# Fitting a minibinder to a polyketide cyclase

An arginine stands on a strand of today's target, just past a loop that carries a leucine. Nearby lie more strands, greasy loops and short stretches of helix. The protein is a polyketide cyclase from Geodermatophilaceae, and its partner is an 87-residue helical minibinder. Every structure and every change in binding we discuss is computed, with nothing measured.

The target sequence: MAKIDTSIEVNASREQVFEALTDLDLLPVWSTITVETHGTPRKPIEEGDTFVQTLRVLGRNLESTWGVTQLQRPQRVSYSSEAPGGGMLRMVQTVEEADGGSRVVVELDYELPGGLVGELFDSAYAERRNERELEHSLHNLKELIEARASR

The starting binder: MTEEEFEEIKEELLEEYAEGLPFLVLYVYRESKEKNMSEEEIYRDIVETVENYLKENAPEEFSEEEYEEVKEELVEMFMDRLEKVRQ

The two are predicted to dock like this:
């Protein structure tokens, strides 16, 4: 199992941040690997809702179905997606109060099929790429939220 | 470009590809089984995927020889990884 976490401070309230995080139509605007979303539920989203992302990975578009597995407004939302062959992707987004604004913490857990040996070999390599994409995406998210808050 | 500049950039591209390939291969494998693809079709699909990656990420300064060298190495990496998933 590989685990990546990163965070960013956003000059906006937790409610403003959480609203943007859970607006699934905004994913293509801020997530660097999300080409589009479709099948998105009515807002506000609820636990058990599902949606599809088209992701761009290493020159290829992939469709990935995600579910909302936990939701606690305005502090936390969790998503999961089953990868082919029994792999799993889990994303947990936490919004904390910070000095004058909010801190967004994103944890991404993924598990590749292939057993322990495969996981040890693959997890070291996969973690760096996903961490870079996540950091860039969080920067985009910060800019998006702060622009909306200053309208 | 110089040999040193090329090797540095090639290493970065290969490393980036290697980091994400284990995830990508799972989807490629499933698709190949669902579509009942031949070995030749799978190979062509992999080459096209690598070509798309290089179109998006390789510097325009690459000579044709530099481009082909990186492409060959990425395709080989992809094929090797896919073979591991099949086993």
């Amino acid at each position: 199992m590989a685990k990546i976490d990163t965070s960013i401070e956003v000059n906006a309230s937790r409610e403003q941040v959480f609203e943007a995080l859970t607006d699934l139509d905004l994913l293509p605007v801020w997530s660097t690997i999300t080409v589009e979303t479709h099948g998105t539920p009515r807002k506000p989203i609820e636990e058990g809702d599902t949606f599809v992302q088209t992701l761009r990975v290493l020159g290829r578009n992939l469709e990935s179905t995600w579910g909302v597995t936990q939701l606690q407004r305005p502090q936390r939302v969790s998503y999961s997606s089953e990868a082919p062959g029994g792999g799993m992707l889990r994303m947990v987004q936490t919004v904390e109060e910070a000095d004058g604004g909010s801190r967004v913490v994103v944890e991404l857990d993924y598990e590749l099929p292939g057993g322990l040996v495969g996981e040890l070999f693959d997890s070291a390599y996969a973690e760096r790429r996903n961490e870079r994409e996540l950091e860039h995406s969080l920067h985009n998210l910060k800019e998006l939220i702060e622009a909306r808050a200053s309208r | 470009m110089t040999e040193e500049e090329f090797e540095e950039i090639k290493e970065e591209l290969l490393e980036e590809y290697a980091e994400g390939l284990p995830f990508l291969v799972l989807y490629v494998y499933r698709e190949s089984k669902e579509k009942n693809m031949s070995e030749e079709e799978i190979y062509r699909d992999i080459v096209e995927t690598v070509e798309n990656y290089l179109k998006e990420n390789a510097p325009e300064e690459f000579s044709e020889e530099e481009y082909e060298e990186v492409k060959e190495e990425l395709v080989e990496m992809f094929m090797d990884r896919l073979e591991k998933v099949r086993q």

That arginine is target R60, and the leucine is target L58. At the start, binder E31 and D45 form salt bridges with R60, while binder Y17, L24 and Y53 rest against L58. The binder's first helix supplies most of the interface, helped by the second. A script chooses the edits, always on the binder, and applies them to the best design so far, which we call the template.

## 1. P22->F/E31->Q/K35->P

Predicted binding strength for P22->F/E31->Q/K35->P is far lower than for the template. The new F22 reaches target L112 and F121, but the pose shifts, and binder L26 and R30 leave target P84. Q31 keeps only a hydrogen bond to target R60, where glutamate had a salt bridge. P35 makes no steady contact, though proline may strain the first helix.

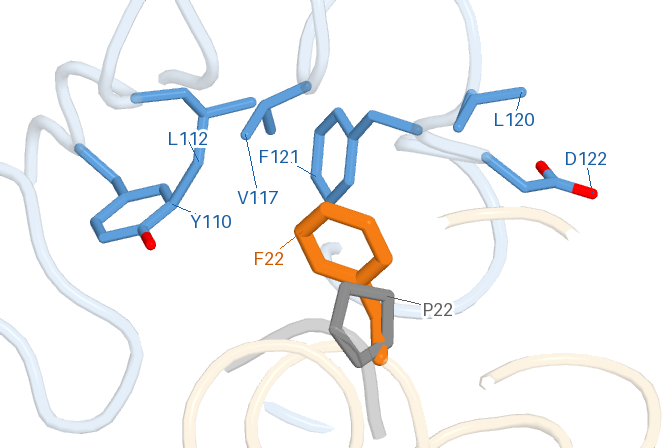
P22->F near target L112 and F121, with the old side chain gray, the new one orange and target residues blue. In every panel, a dashed line is a polar contact in that particular model; the discussion ignores those that don't recur across predictions.

## 2. E16->R/L21->M/F23->L

The computed outcome for E16->R/L21->M/F23->L, set against the template, is a loss. Binder F23 lay across target V57, L62 and L89, and leucine retains only L62. R16 gives up the contact with target R129, plausibly because like charges repel. Position 21 merely grazes target L58 either way.

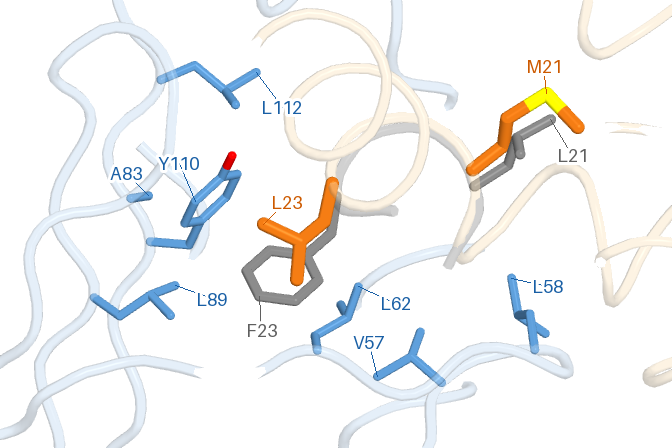
F23->L and L21->M beside target V57, L58, L62 and L89.

## 3. E15->W/Y17->V/R81->G

For E15->W/Y17->V/R81->G, the prediction is badly impaired binding, with no reliable placement on the target. Of the three original residues, only Y17 held a steady contact, lying against target L58 and hydrogen bonding to its backbone. Valine is short and has no hydroxyl, so it is a natural suspect, although glycine could also loosen the third helix.

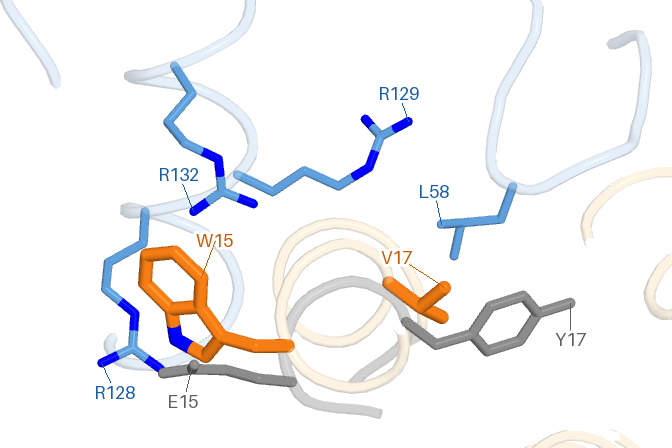
E15->W and Y17->V, laid onto the template's pose, near target L58 and R129.

## 4. Y17->F/E19->K/N52->A/Y53->F

As a variant of the template, Y17->F/E19->K/N52->A/Y53->F is expected to be a much weaker binder, and its position on the target is uncertain. Consider what goes. Binder Y17 and N52 lose the groups that bonded to the backbone of target L58 and G59, and Y53 loses its hydroxyl too. Lysine reverses the charge that paired with target R128 and R132.

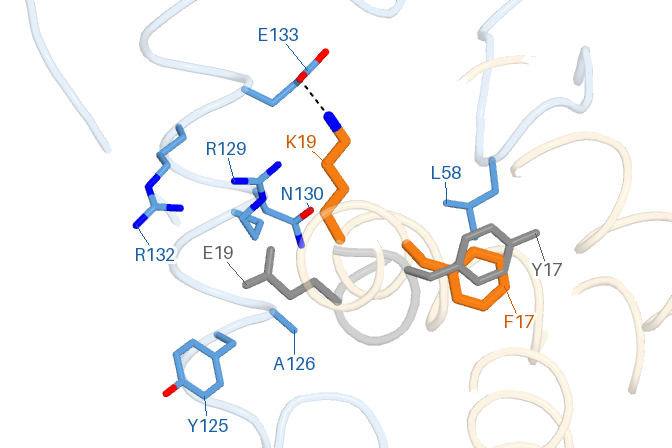
E19->K and Y17->F with target L58, Y125, R129 and R132.

## 5. E15->K/T49->V/R81->M

The sequence containing E15->K/T49->V/R81->M is predicted to bind more loosely. Valine has threonine's shape and still touches target R60, but it cannot make the hydrogen bond. Binder Y17 also loses its bond to the target backbone. M81 finds target F121, apparently too little compensation, and K15 stays clear of the interface.

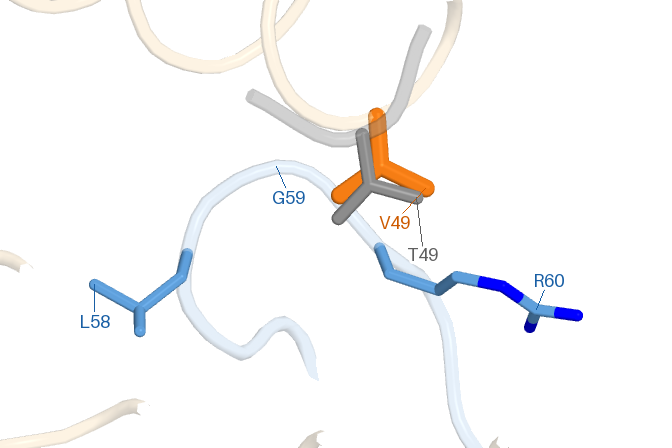
T49->V beside target L58, G59 and R60.

## 6. G20->N/F23->I/R30->A/E66->H

When G20->N/F23->I/R30->A/E66->H is applied, the modelled hold on the target strengthens. Glycine offered almost nothing, whereas N20 lies against target L58 and hydrogen bonds to target N130. I23 trades the phenylalanine's contacts for target Y110, A30 still meets target P84, and H66 sits away from the interface. Binder N57 also gains a bond to target R129.

We cannot divide the credit, but all four edits enter the template. In this design, binder E19 hydrogen bonds around target R129 and N130, yet sits close to the like charge of target E127.

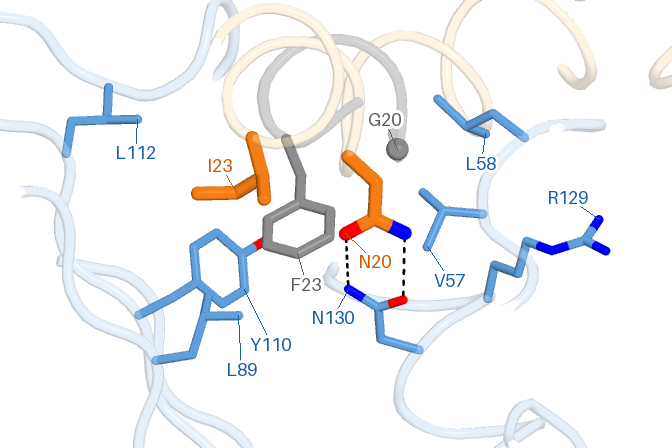
F23->I and G20->N among target L58, Y110 and N130.

## 7. E19->N/L24->I/L26->K/T49->Q

Binding for E19->N/L24->I/L26->K/T49->Q looks far weaker than the template's in the prediction. N19 escapes target E127 but gives up the glutamate's hydrogen bonds. Around target R60, I24 loses contact and Q49 loses the hydrogen bond. K26 moves from target P113 to P84, putting a charge on a nonpolar patch.

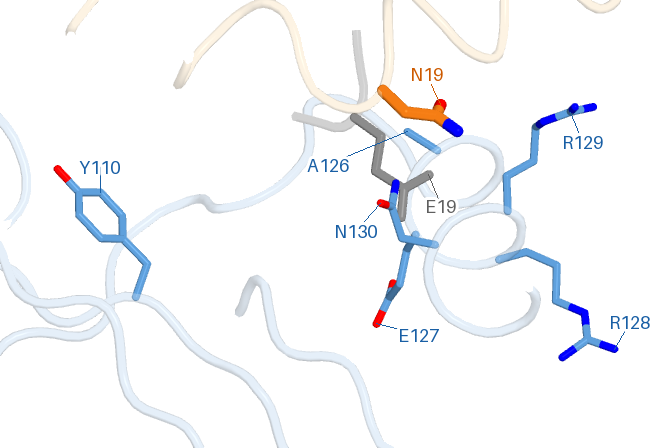
E19->N near target A126, E127, R129 and N130.

## 8. E19->K/L24->K/Y27->Q/K84->E

Against the template, E19->K/L24->K/Y27->Q/K84->E comes out as a heavy predicted loss, with no convincing docked arrangement. Binder L24 was nestled among target L58, R60 and L62, and Y27 covered target L62 through to P84. Polar replacements would probably cover these surfaces poorly, and K24 would bring a positive charge up to R60.

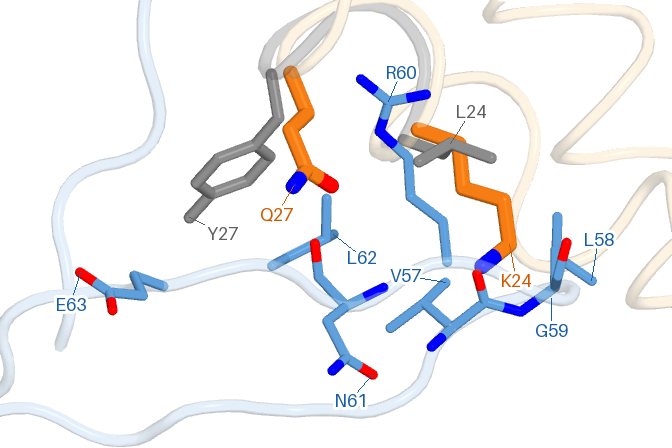
Y27->Q and L24->K, laid onto the template's pose, by target L58, R60 and L62.

## 9. E19->A/N20->I/L21->N/L26->M

With E19->A/N20->I/L21->N/L26->M, computed binding is essentially unaltered, so we keep the template. The pose does move. A19 makes a backbone hydrogen bond with target D122, I20 swaps the bond to target N130 for packing on Y125, A126 and R129, and M26 reaches target P84 and V117. Binder I23 leaves target Y110 for F121. Gains and losses seem to cancel.

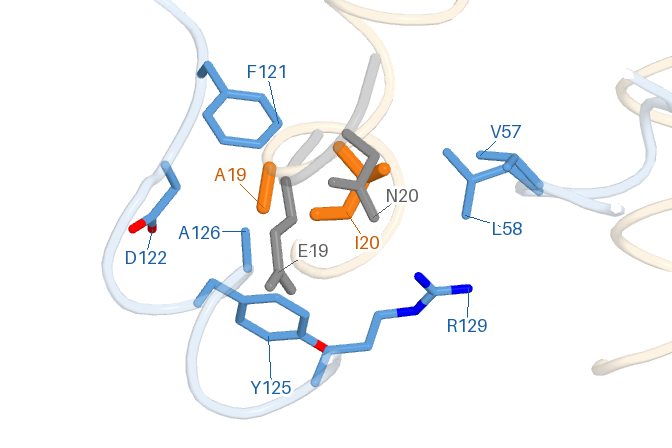
E19->A and N20->I, with the old binder laid onto the new pose, near target L58, D122 and Y125.

## 10. E19->P/Y27->W/Y53->K

E19->P/Y27->W/Y53->K is predicted to be a far weaker binder than the template. W27 covers much the same target strand as tyrosine, and K53 still touches target L58, though without an aromatic face. P19 loses the glutamate's hydrogen bonds, and proline, lacking a backbone NH, may distort the helix in the middle of the interface.

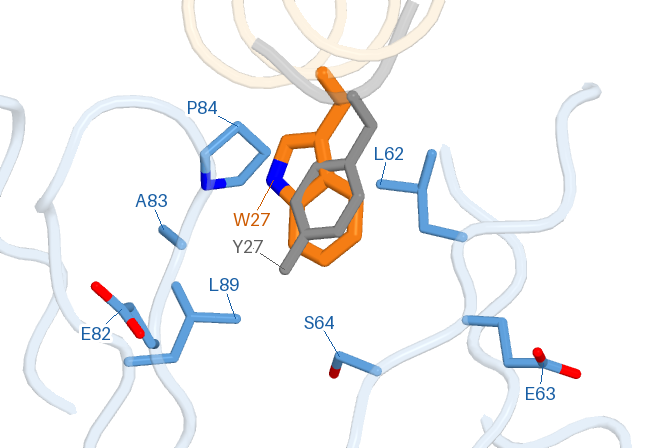
Y27->W against target L62, E63, S64 and P84.

## 11. A18->G/L21->V/E31->D

The sequence carrying A18->G/L21->V/E31->D should bind more loosely, according to the prediction. The edited sites hardly explain it: D31 keeps the salt bridge with target R60, V21 still brushes target L58, and G18 has no steady partner. Elsewhere, binder L26 and Y27 slip off target P113 and A83. Perhaps glycine and valine, both poorer helix formers, soften the helix.

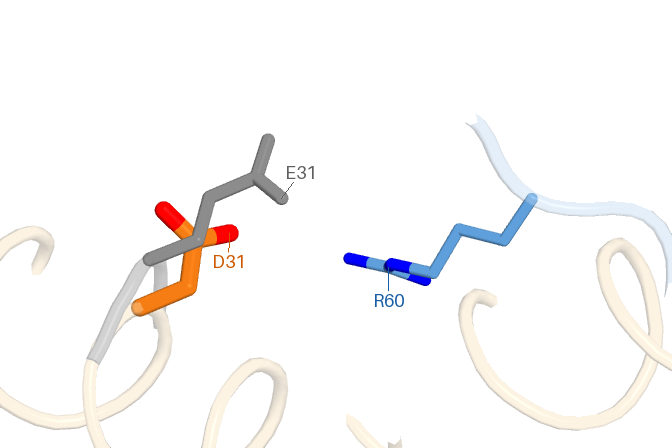
E31->D beside target R60.

## 12. I23->V/L24->Y/R81->H

Apply I23->V/L24->Y/R81->H and the predicted interaction weakens sharply, leaving no dependable pose. Tyrosine may be too large for leucine's place among target L58, R60 and L62, while the shorter V23 may fall short of target Y110. Binder R81 had only fleeting contact with target E119 and D122.

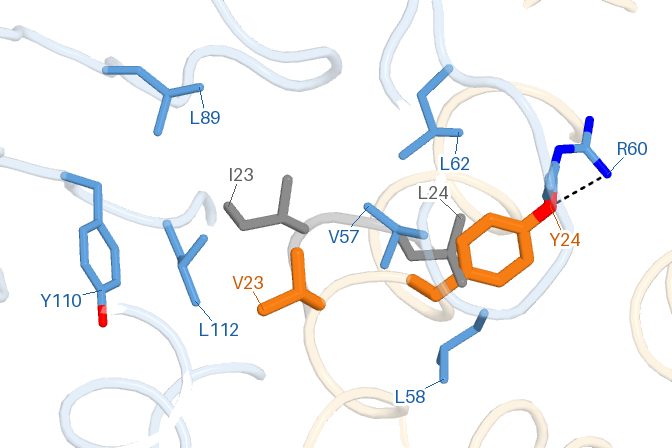
L24->Y and I23->V near target L58, R60, L62 and Y110.

## 13. E15->G/E19->S/L24->I

Computed binding strength for E15->G/E19->S/L24->I falls below the template's. S19 touches target A126 without replacing the glutamate's hydrogen bonds, and G15 stays marginal. I24 reaches target V57 and L58 but lets go of R60 and L62. Isoleucine has now missed R60 twice, which suggests that where the side chain branches matters here.

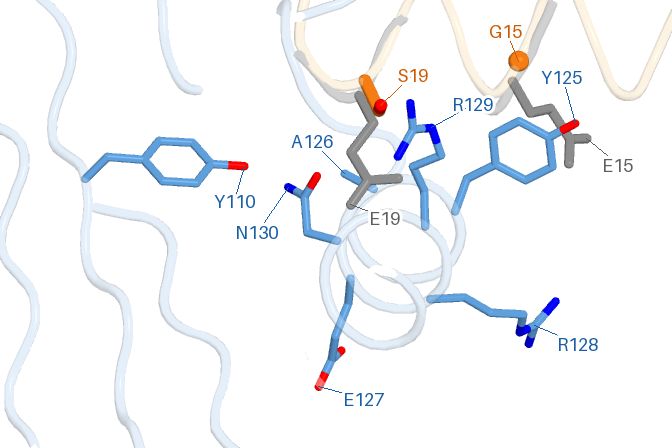
E19->S and E15->G near target Y125, A126 and N130.

## 14. L24->T/T49->Y

The modelled outcome for L24->T/T49->Y is a large loss, and the binder finds no trustworthy placement. Both original residues touched target R60. Threonine offers less nonpolar surface than leucine, while tyrosine puts a large ring where a small side chain sat. Either could upset the fit around the arginine.

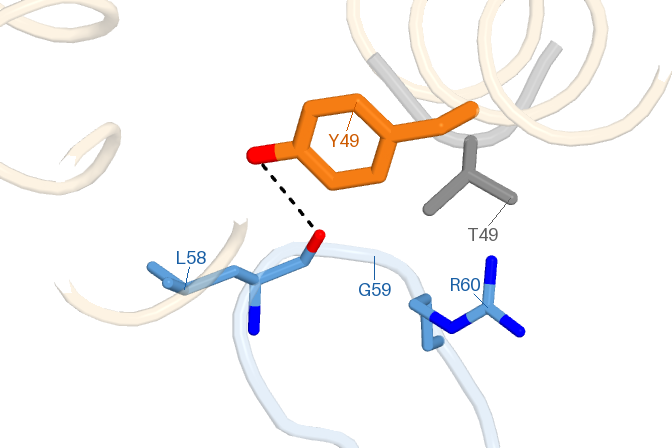
T49->Y beside target L58, G59 and R60.

## 15. E15->Q/E16->Q/L21->M/R81->K

The prediction for E15->Q/E16->Q/L21->M/R81->K is impaired binding. Q15 settles on target Y125, and K81 bonds to the backbone of target E119. But neutral Q16 forfeits the salt bridges to target R129 and R132, and binder N57 loses its bond to R129 as well. Those losses may outweigh the additions.

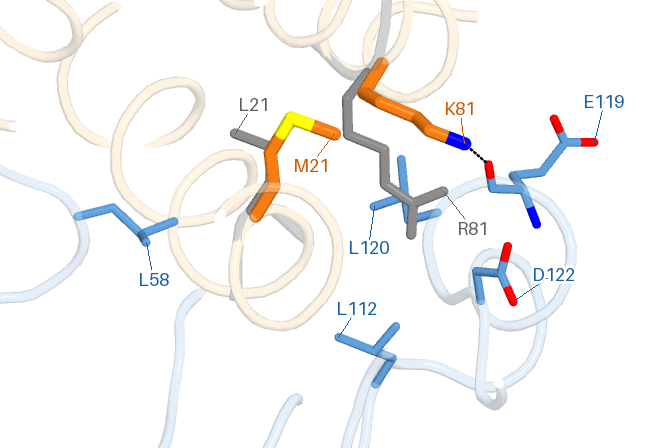
R81->K and L21->M with target L58, E119 and L120.

## 16. E31->Q/Y53->D

E31->Q/Y53->D is expected to bind much more weakly than the template. Once again Q31 reduces the salt bridge with target R60 to a hydrogen bond. D53 still touches target L58, but a small charged group is a poor cover for leucine. Binder E16 also comes away from target R129.

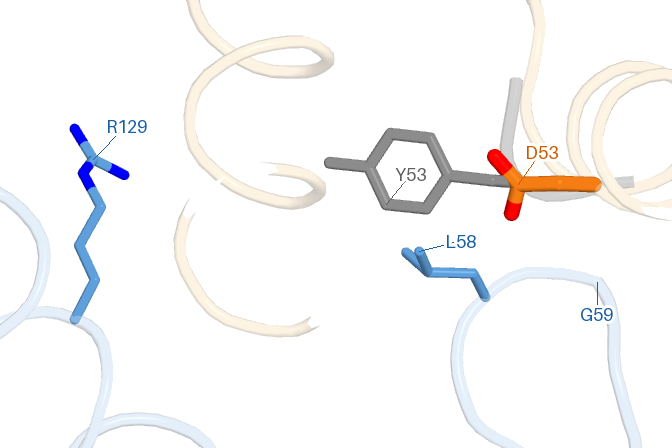
Y53->D near target L58, G59 and R129.

## 17. E16->Y/E19->A

The sequence containing E16->Y/E19->A is predicted to bind more tightly. Y16 gives up the salt bridges but spreads over target L58, A126 and R129 and hydrogen bonds to N130, so a ring seems to repay what glutamine could not. A19 barely meets the target, shedding both its hydrogen bonds and the unfavorable approach to target E127. Binder E12 and E15 pick up target Y125 and S123. Both edits join the template.

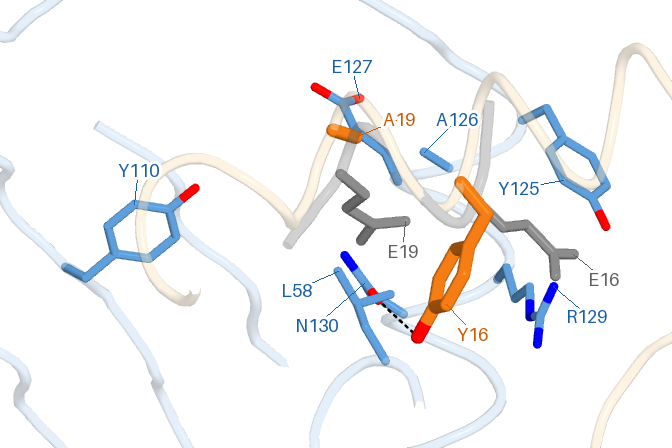
E19->A and E16->Y among target L58, A126, E127, R129 and N130.

## 18. E12->D/L24->E/E56->Y

With E12->D/L24->E/E56->Y, the computed grip on the target weakens greatly, and no clear pose emerges. Glutamate at 24 might look like a partner for target R60, but it would also sit between target L58 and L62. Y56 cannot keep the salt bridge to target R56, and D12 shortens a side chain that reached target Y125.

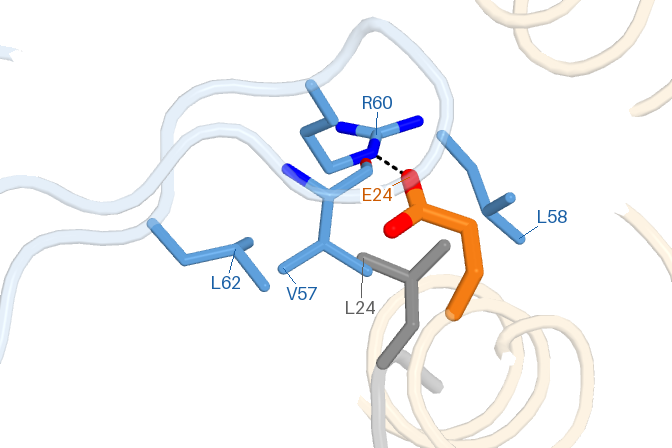
L24->E among target V57, L58, R60 and L62.

## 19. A19->G/E31->D/T49->S

Predicted binding strength for A19->G/E31->D/T49->S is higher than for the template. G19 makes a backbone-to-backbone hydrogen bond with target F121, and binder P22 and I23 now lie on target L120. Removing the side chain plausibly lets that loop approach. D31 keeps its salt bridge to target R60, and S49 stays against it. The hydrogen bonds from T49 to R60, binder Y16 to target N130 and binder E15 to target S123 all go, so such bonds alone do not decide the result. All three edits carry forward.

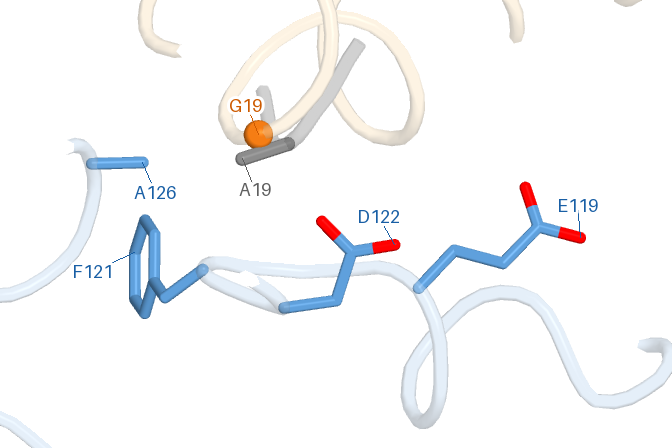
A19->G near target E119, F121, D122 and A126.

## What this target asks of a binder

That last design is the best overall, predicted to bind far better than the start and with a confidently modelled interface. It carries E16->Y/E19->G/G20->N/F23->I/R30->A/E31->D/T49->S/E66->H.

Its sequence: MTEEEFEEIKEELLEYYAGNLPILVLYVYADSKEKNMSEEEIYRDIVESVENYLKENAPEEFSEEHYEEVKEELVEMFMDRLEKVRQ

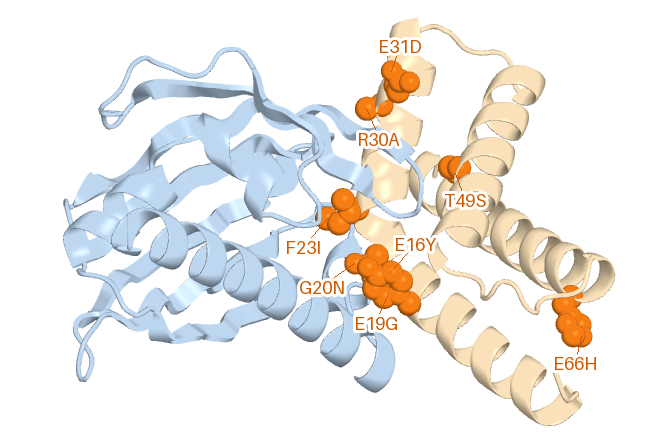
The final complex, target pale blue and binder pale orange, with side chains that differ from the start as orange spheres.

Because edits came in groups, each preference is an inference. The predictions favor surrounding target L58 with binder tyrosines at 16, 17 and 53 and leucine at 24. Every design that replaces Y17, L24 or Y53 fares worse. Around target R60, they favor acids at binder positions 31 and 45 and a small hydroxyl-bearing residue at 49. Binder N52 bonds to the neighboring backbone, and binder E56 pairs with target R56.

Along the first helix, they favor asparagine at 20 for target N130, isoleucine at 23 for target Y110 and L120, and tyrosine at 27 for target L62 and P84, with P22 and L26 against the nonpolar patch around target L116. Position 19 does best with glycine or alanine, leaving room for the target's loop.

The things to avoid are charge or extra bulk at 24, a large side chain at 49, losing the acid at 31, lysine or proline at 19, and stripping the aromatic cover from target L58.